Biochemist: The target is a tail protein from metagenomes, possibly one domain of it: MTDIPKMEDVIEPVVQAFKDELEATGLFDEIDEGENVYEGSGMKAMVLPGPDTIKNVGMQKLEHQILMYVIILSGEEDTTPTVLRKEMYPAYDALMADLTHGGTCWVALPTLWSPGFLEWAGKTYVGILSNWIVRVYQTYTPLGA

The starting minibinder is: QEFLDASDEAEEQMKKMLEAARERLKKMKKNGASDEEIREFLEFVMQALSAFGGFGGFDVDELEEFLDN

Predicted starting complex, target first:
């Protein structure tokens, strides 16, 4: 049963790869996709898939360009954007180490890495907002094969 | 001073992205990627670079030459 490719087969593998790479840094107490309220005092990362621009680039082939957000929140009381920026260089480096993210995408590249103050769920945190363009190609199996 | 720090950081992120792009371009060429595939990658890199704001106008051929050296 070679089915029509699903959107989850495009998005979920690359989201999981980003999460696994962030987990491997050891920097974060919590990594999710934004579904949980953050109330901790340590570091949280969130990987949020945003708009997916889809283009037909040939018979049975779709090009996805996904704008993905990676958001870092610090629960530490005495931190600043400058301190967090320096602490999180290894997180940036981890996401840049393999542009294919284990083969889950063709290429992913950052378009923003912005330390500062972030509002999340009605609270202000010191954090990092980052944007990533992710290109994935999706193909169909011909009917009747 | 904070302006200088912010400018230096944007430059450092861009440098790291360009180094990663260089390594991928080398791998693509080693693996026999077509000219069309290479051009597509370089256009994707230029899209990312334009978002960083300070990038002065390479075309695709100039970017390829820069990354090859």
């Amino acid at each position: 049963m070679t089915d029509i490719p699903k959107m989850e087969d495009v998005i979920e593998p690359v989201v999981q790869a980003f999460k696994d790479e962030l987990e491997a840094t050891g920097l974060f107490d919590e990594i999710d996709e934004g579904e949980n309220v953050y109330e901790g005092s340590g570091m949280k990362a969130m990987v949020l898939p945003g708009p997916d621009t889809i283009k037909n680039v040939g018979m049975q082939k779709l090009e996805h360009q996904i704008l993905m957000y990676v958001i870092i929140l610090s629960g530490e009381e005495d931190t600043t954007p400058t301190v967090l920026r320096k602490e999180m260089y290894p997180a940036y480096d981890a996401l840049m180490a393999d542009l294919t993210h284990g083969g889950t995408c063709w290429v992913a590249l950052p378009t923003l890495w912005s330390p500062g103050f972030l509002e999340w769920a009605g609270k202000t945190y010191v954090g990092i907002l980052s944007n990533w363009i992710v290109r994935v190609y999706q193909t169909y199996t011909p009917l009747g094969a | 001073q904070e302006f200088l720090d912010a400018s230096d950081e944007a430059e450092e992120q861009m440098k790291k992205m360009l180094e990663a792009a260089r390594e991928r371009l080398k791998k693509m060429k080693k693996n026999g990627a077509s000219d069309e595939e290479i051009r597509e990658f370089l256009e994707f890199v230029m899209q990312a670079l334009s978002a960083f704001g300070g990038f002065g106008g390479f075309d695709v051929d100039e970017l390829e030459e820069f990354l090859d050296n």

Structural biologist: All structures and binding outcomes here are computed, and none has been measured experimentally.

Biochemist: Is the first step, M17A, likely to harm binding?

Structural biologist: Yes, likely harmful. M17, in the binder's first helix, rests against the target's M96, L109 and P110. Alanine only grazes Y92 and M96, so lost hydrophobic contact may be the cost in this design.

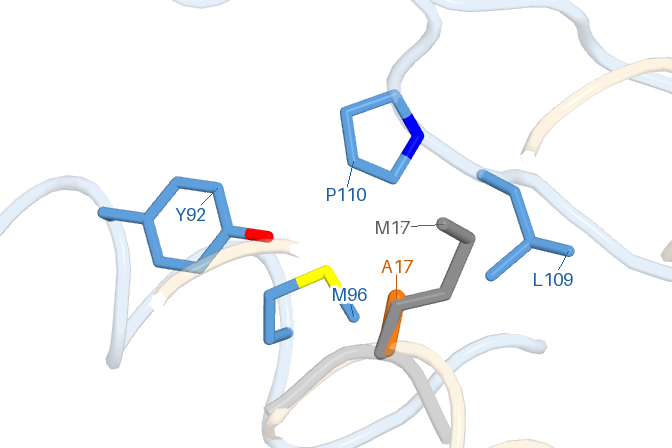
M17A near target M96, L109 and P110, with the old side chain gray, the new one orange and target residues blue. The close-ups each come from a single predicted structure, whose polar contacts are dashed; the discussion ignores those that don't recur across predictions.

Biochemist: Where does K16N stand relative to the working design?

Structural biologist: Behind it, by prediction. Asparagine still touches the target's Y92 but, being short and neutral, gives up lysine's salt bridge to D93. That charge pair probably matters.

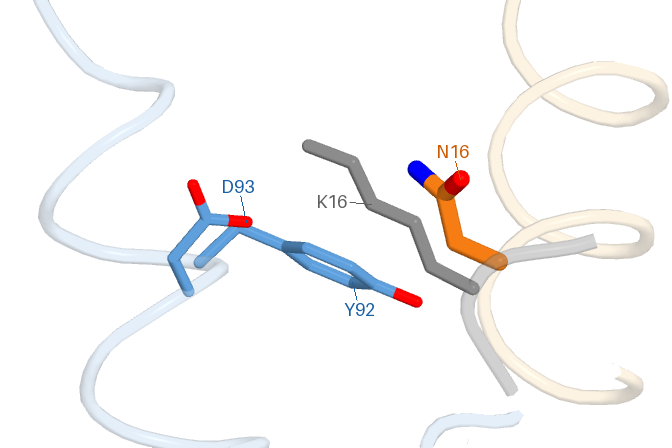
K16N beside target Y92 and D93.

Biochemist: True or false: with R24H, the binder no longer binds as well.

Structural biologist: False; it is predicted to bind better, and R24H joins the working design. Histidine, in the first helix, keeps the packing on target L99 and V107 but loses a hydrogen bond to the W106 backbone. The contacts don't explain the gain.

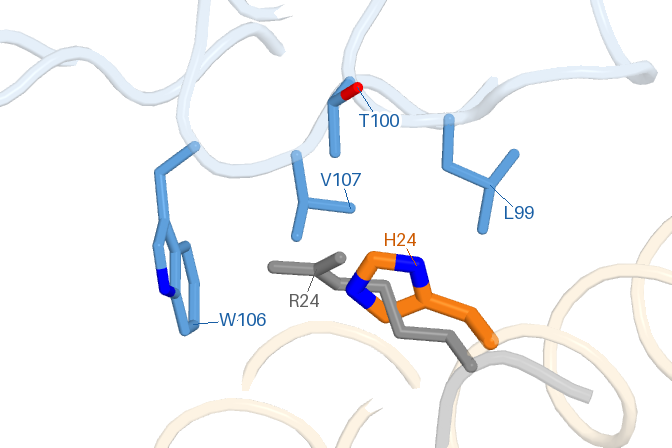
R24H with target L99, W106 and V107.

Biochemist: Up, down or flat: how does K16R affect binding?

Structural biologist: Flat, as modelled, so lysine stays. Arginine preserves the contact with target Y92 and the salt bridge to D93, suggesting that either positive side chain serves.

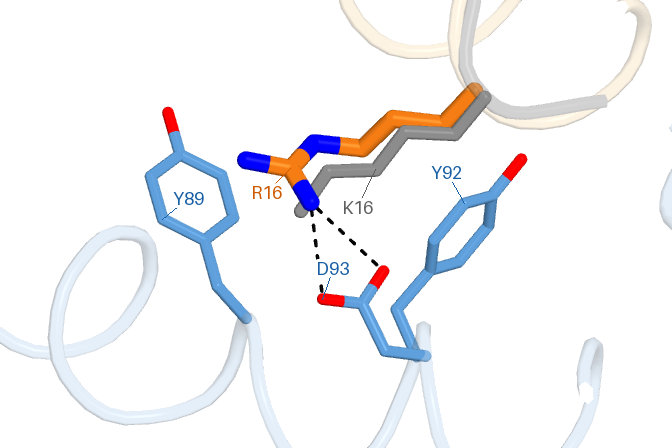
K16R near target Y89, Y92 and D93.

Biochemist: If we make F44A, do we lose affinity?

Structural biologist: Yes, predicted affinity falls. F44, in the second helix, covers target W106 through L109, plus I133 and R135. Alanine barely reaches that largely hydrophobic strand surface, and binder E40 loses its salt bridge to R135. The large ring appears to anchor this region.

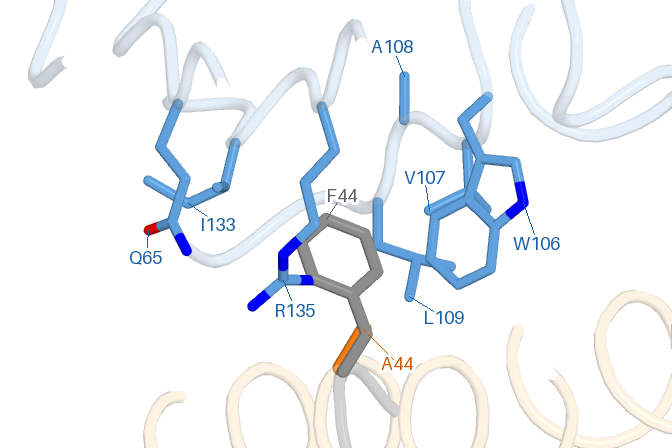
F44A against target W106, V107, L109, I133 and R135.

Biochemist: Is E40R likely to be harmful?

Structural biologist: No, likely neutral, and we keep glutamate. This second-helix residue pairs with target R135 but sits near the negative E63. Arginine removes both the attraction and the repulsion, which may cancel, and lies against W106 and Y137.

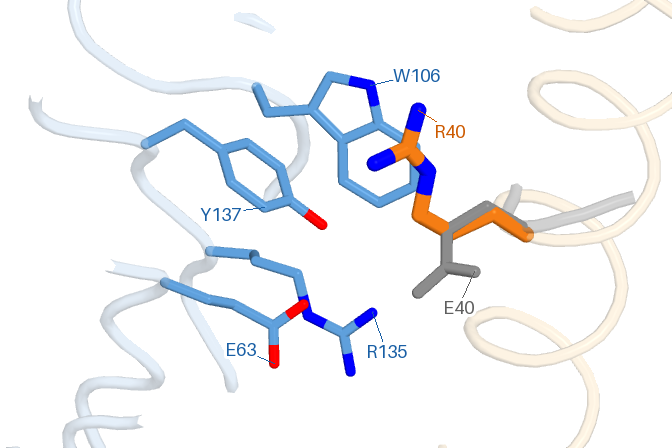
E40R among target E63, W106, R135 and Y137.

Biochemist: Where does K16R together with E23R stand?

Structural biologist: Ahead in the predictions, and both are carried forward. R16 keeps the bridge to target D93 and reaches Y89, as do binder E12 and Q13. R23 brushes target M96 and A97, where glutamate had no steady contact. Since K16R alone is neutral, E23R probably contributes, by itself or with R16.

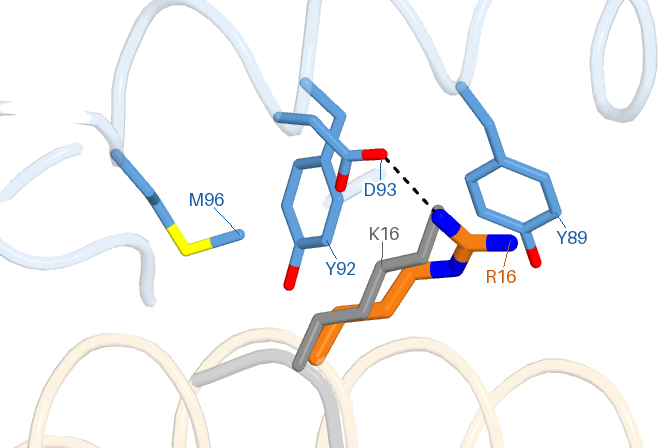
K16R with target Y89, Y92, D93 and M96.

Biochemist: True or false: Q13I weakens binding.

Structural biologist: False; predicted binding improves, so we adopt I13. It sits in the first helix against target Y89, Y92 and W113. Glutamine's hydrogen bond to the W113 backbone goes, while the backbone hydrogen bond with Y92 remains. A hydrophobic side chain plausibly suits those aromatic rings better.

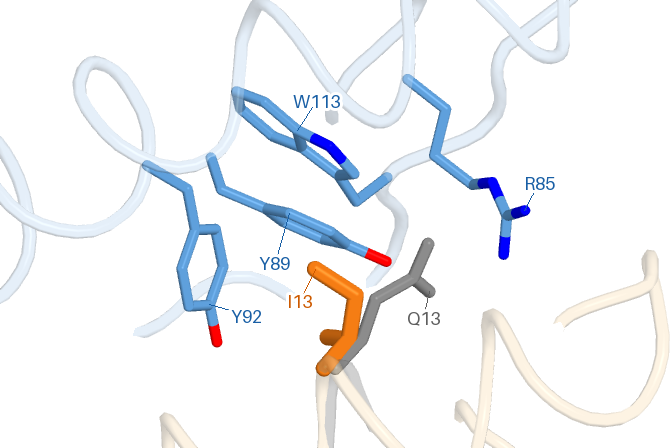
Q13I against target Y89, Y92 and W113.

Biochemist: Up, down or flat for E12K with R23Q?

Structural biologist: Sharply down in the prediction. K12 hardly touches target Y89, which glutamate packed against, and binder R16 loses that ring too. Q23 gives up the light contact with target M96 and A97. Either replacement, or both, could be responsible.

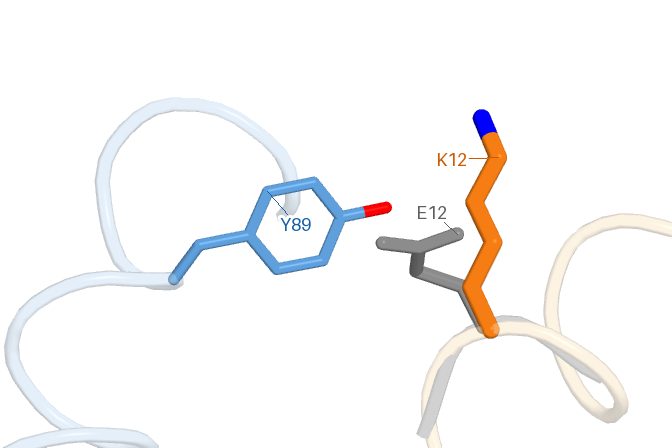
E12K beside target Y89.

Biochemist: Do we lose affinity with E9R?

Structural biologist: No, computed affinity is kept, and E9 stays. Both side chains lie against target R85 and P115. Glutamate's starting salt bridge to R85 is already absent from the working design, which may be why reversing the charge is tolerated.

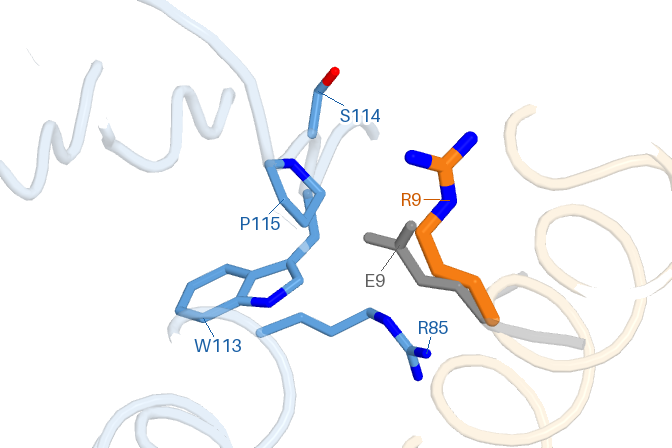
E9R near target R85 and P115.

Biochemist: Is E12D with F44I likely to be harmful?

Structural biologist: Yes, likely harmful. D12 keeps its contact with target Y89 and adds a hydrogen bond to it. I44 touches W106 and R135 but lets go of V107, L109 and I133. That lost coverage echoes F44A, though this step cannot separate the two replacements.

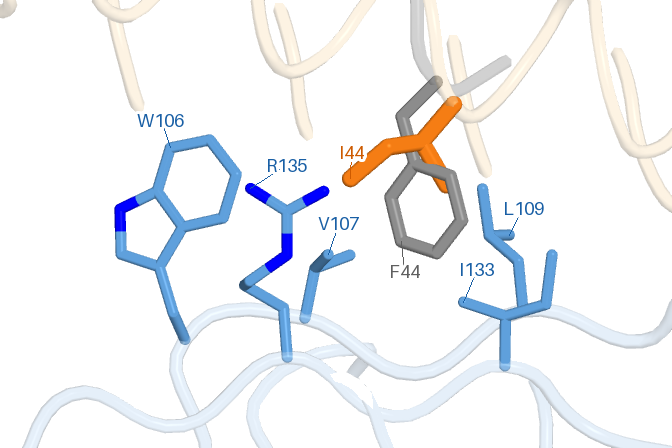
F44I with target W106, V107, L109, I133 and R135.

Biochemist: Where does M17A with F52L stand?

Structural biologist: Level, by prediction, and neither is adopted. A17 again only skims target Y92 and M96. L52, in the second helix, holds P110, T111 and L112 but loses W113. Binder F44 and V45 gain contacts with target W106 and L109, perhaps compensating. Methionine at 17 is apparently not always needed.

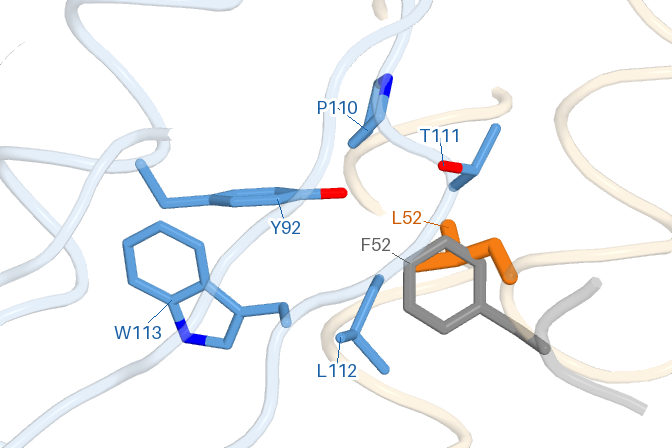
F52L near target P110, T111, L112 and W113.

Biochemist: True or false: F41Y makes the binder bind less well.

Structural biologist: True, according to the prediction. F41, in the second helix, meets target L99, W106 and V107. Tyrosine loses L99, and binder H24 comes away from V107. The added hydroxyl may fit poorly in this nonpolar patch.

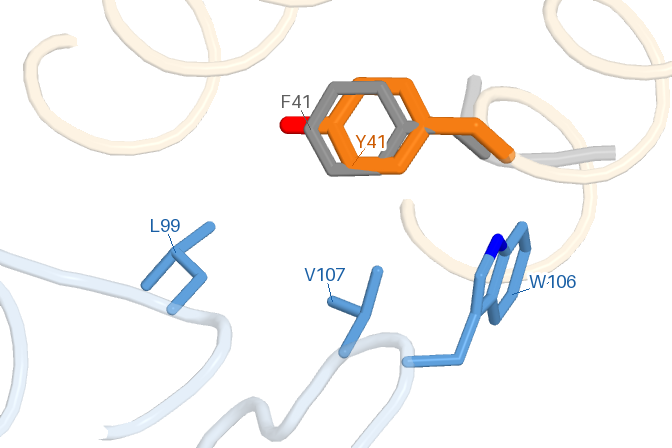
F41Y against target L99, W106 and V107.

Biochemist: Up, down or flat for F52L alone?

Structural biologist: Flat, as computed, so F52 remains. Leucine retains target T111 and L112 while losing P110 and W113, so a smaller hydrophobic residue seems sufficient. This also suggests that M17A costs little in the present design.

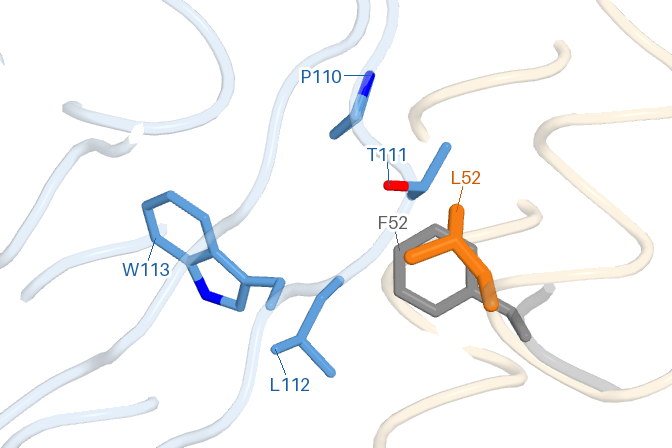
F52L beside target P110, T111, L112 and W113.

Biochemist: If we make A51K, do we lose affinity?

Structural biologist: No, predicted affinity holds, and alanine stays. Either residue touches target T111 from the second helix. Lysine finds no charged partner, and its extra length presumably has room to point away.

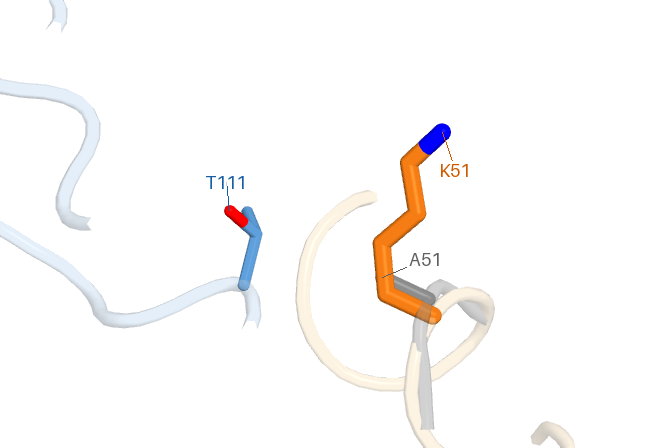
A51K next to target T111.

Biochemist: Is R16Y likely to harm binding?

Structural biologist: Yes, likely harmful. Tyrosine still lies against target Y89 and Y92, but the salt bridge to D93 disappears, and binder I13 loses Y89. As with asparagine, this points to a need for positive charge at 16.

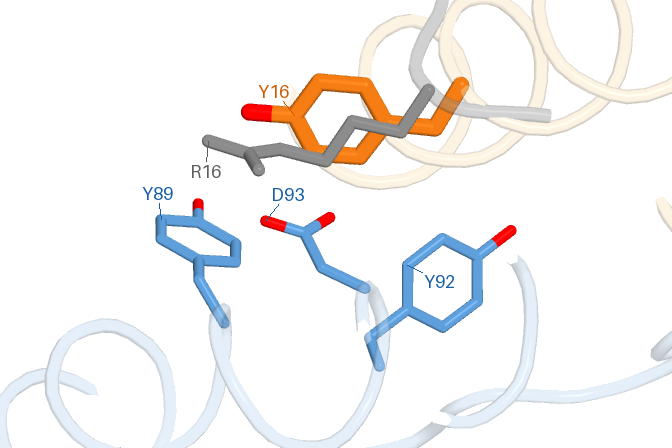
R16Y with target Y89, Y92 and D93.

Biochemist: Where does A20Y with H24F stand?

Structural biologist: Behind, in the predictions. A20 touches target M96; tyrosine adds A97 and D93, hydrogen bonding to the latter. F24 adds T100 to L99 and V107. Meanwhile binder I13 loses target Y89, and binder E37 loses its hydrogen bond to W106. The added bulk may shift the first helix, but neither replacement can be singled out.

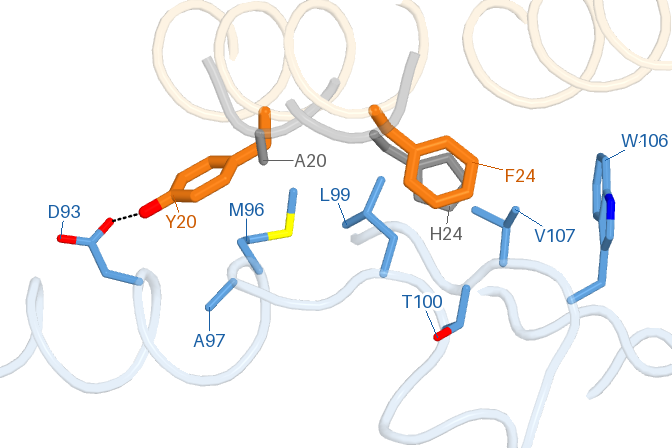
A20Y and H24F near target D93, M96, A97, L99, T100 and V107.

Biochemist: True or false: F52L with D59T weakens binding.

Structural biologist: False; it is expected to bind just as well, and the working design is unchanged. L52 again keeps target T111 and L112 but not P110 or W113. Position 59, in a binder loop, has no lasting target contact with either side chain.

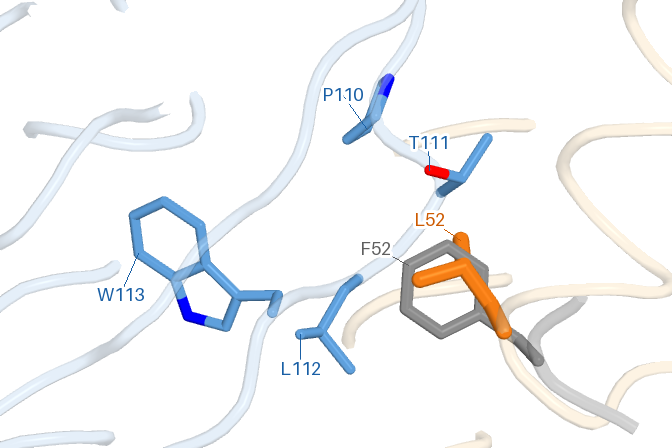
F52L alongside target P110, T111, L112 and W113.

Biochemist: Which design is best overall?

Structural biologist: The one carrying Q13I, K16R, E23R and R24H, predicted to bind far better than the start, with a confidently modelled interface: QEFLDASDEAEEIMKRMLEAARRHLKKMKKNGASDEEIREFLEFVMQALSAFGGFGGFDVDELEEFLDN

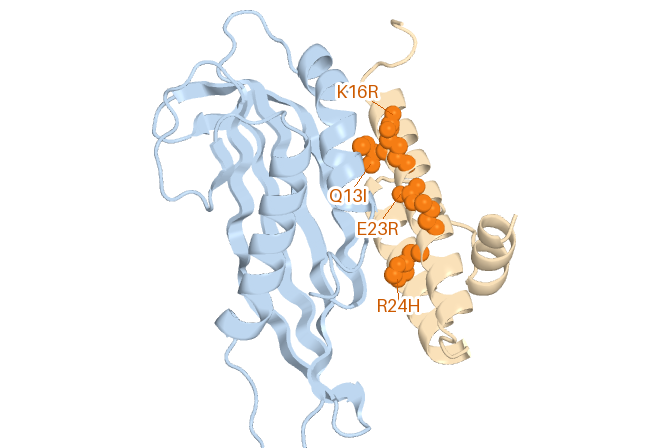
The final complex, with the target pale blue, the binder pale orange and side chains that differ from the start as orange spheres.

Biochemist: What does this target want from a binder?

Structural biologist: On the first helix, the predictions favor hydrophobic isoleucine at 13 against target Y89, Y92 and W113, a positive residue at 16 to pair with target D93, and histidine over arginine at 24 beside target L99 and V107. They also favor keeping binder E12 and R23, though the evidence comes from paired replacements. Binder M17 helps at the start but seems dispensable later.

On the second helix, they favor phenylalanine at 41 and 44, covering the target's hydrophobic surface around L99, W106, V107, L109 and I133. Binder position 52 accepts phenylalanine or leucine, and positions 9, 40 and 51 tolerate the positive residues tried.

They argue against removing the charge at 16, shrinking 44, adding a hydroxyl at 41, enlarging 20 and 24 together and, most strongly, combining E12K with R23Q.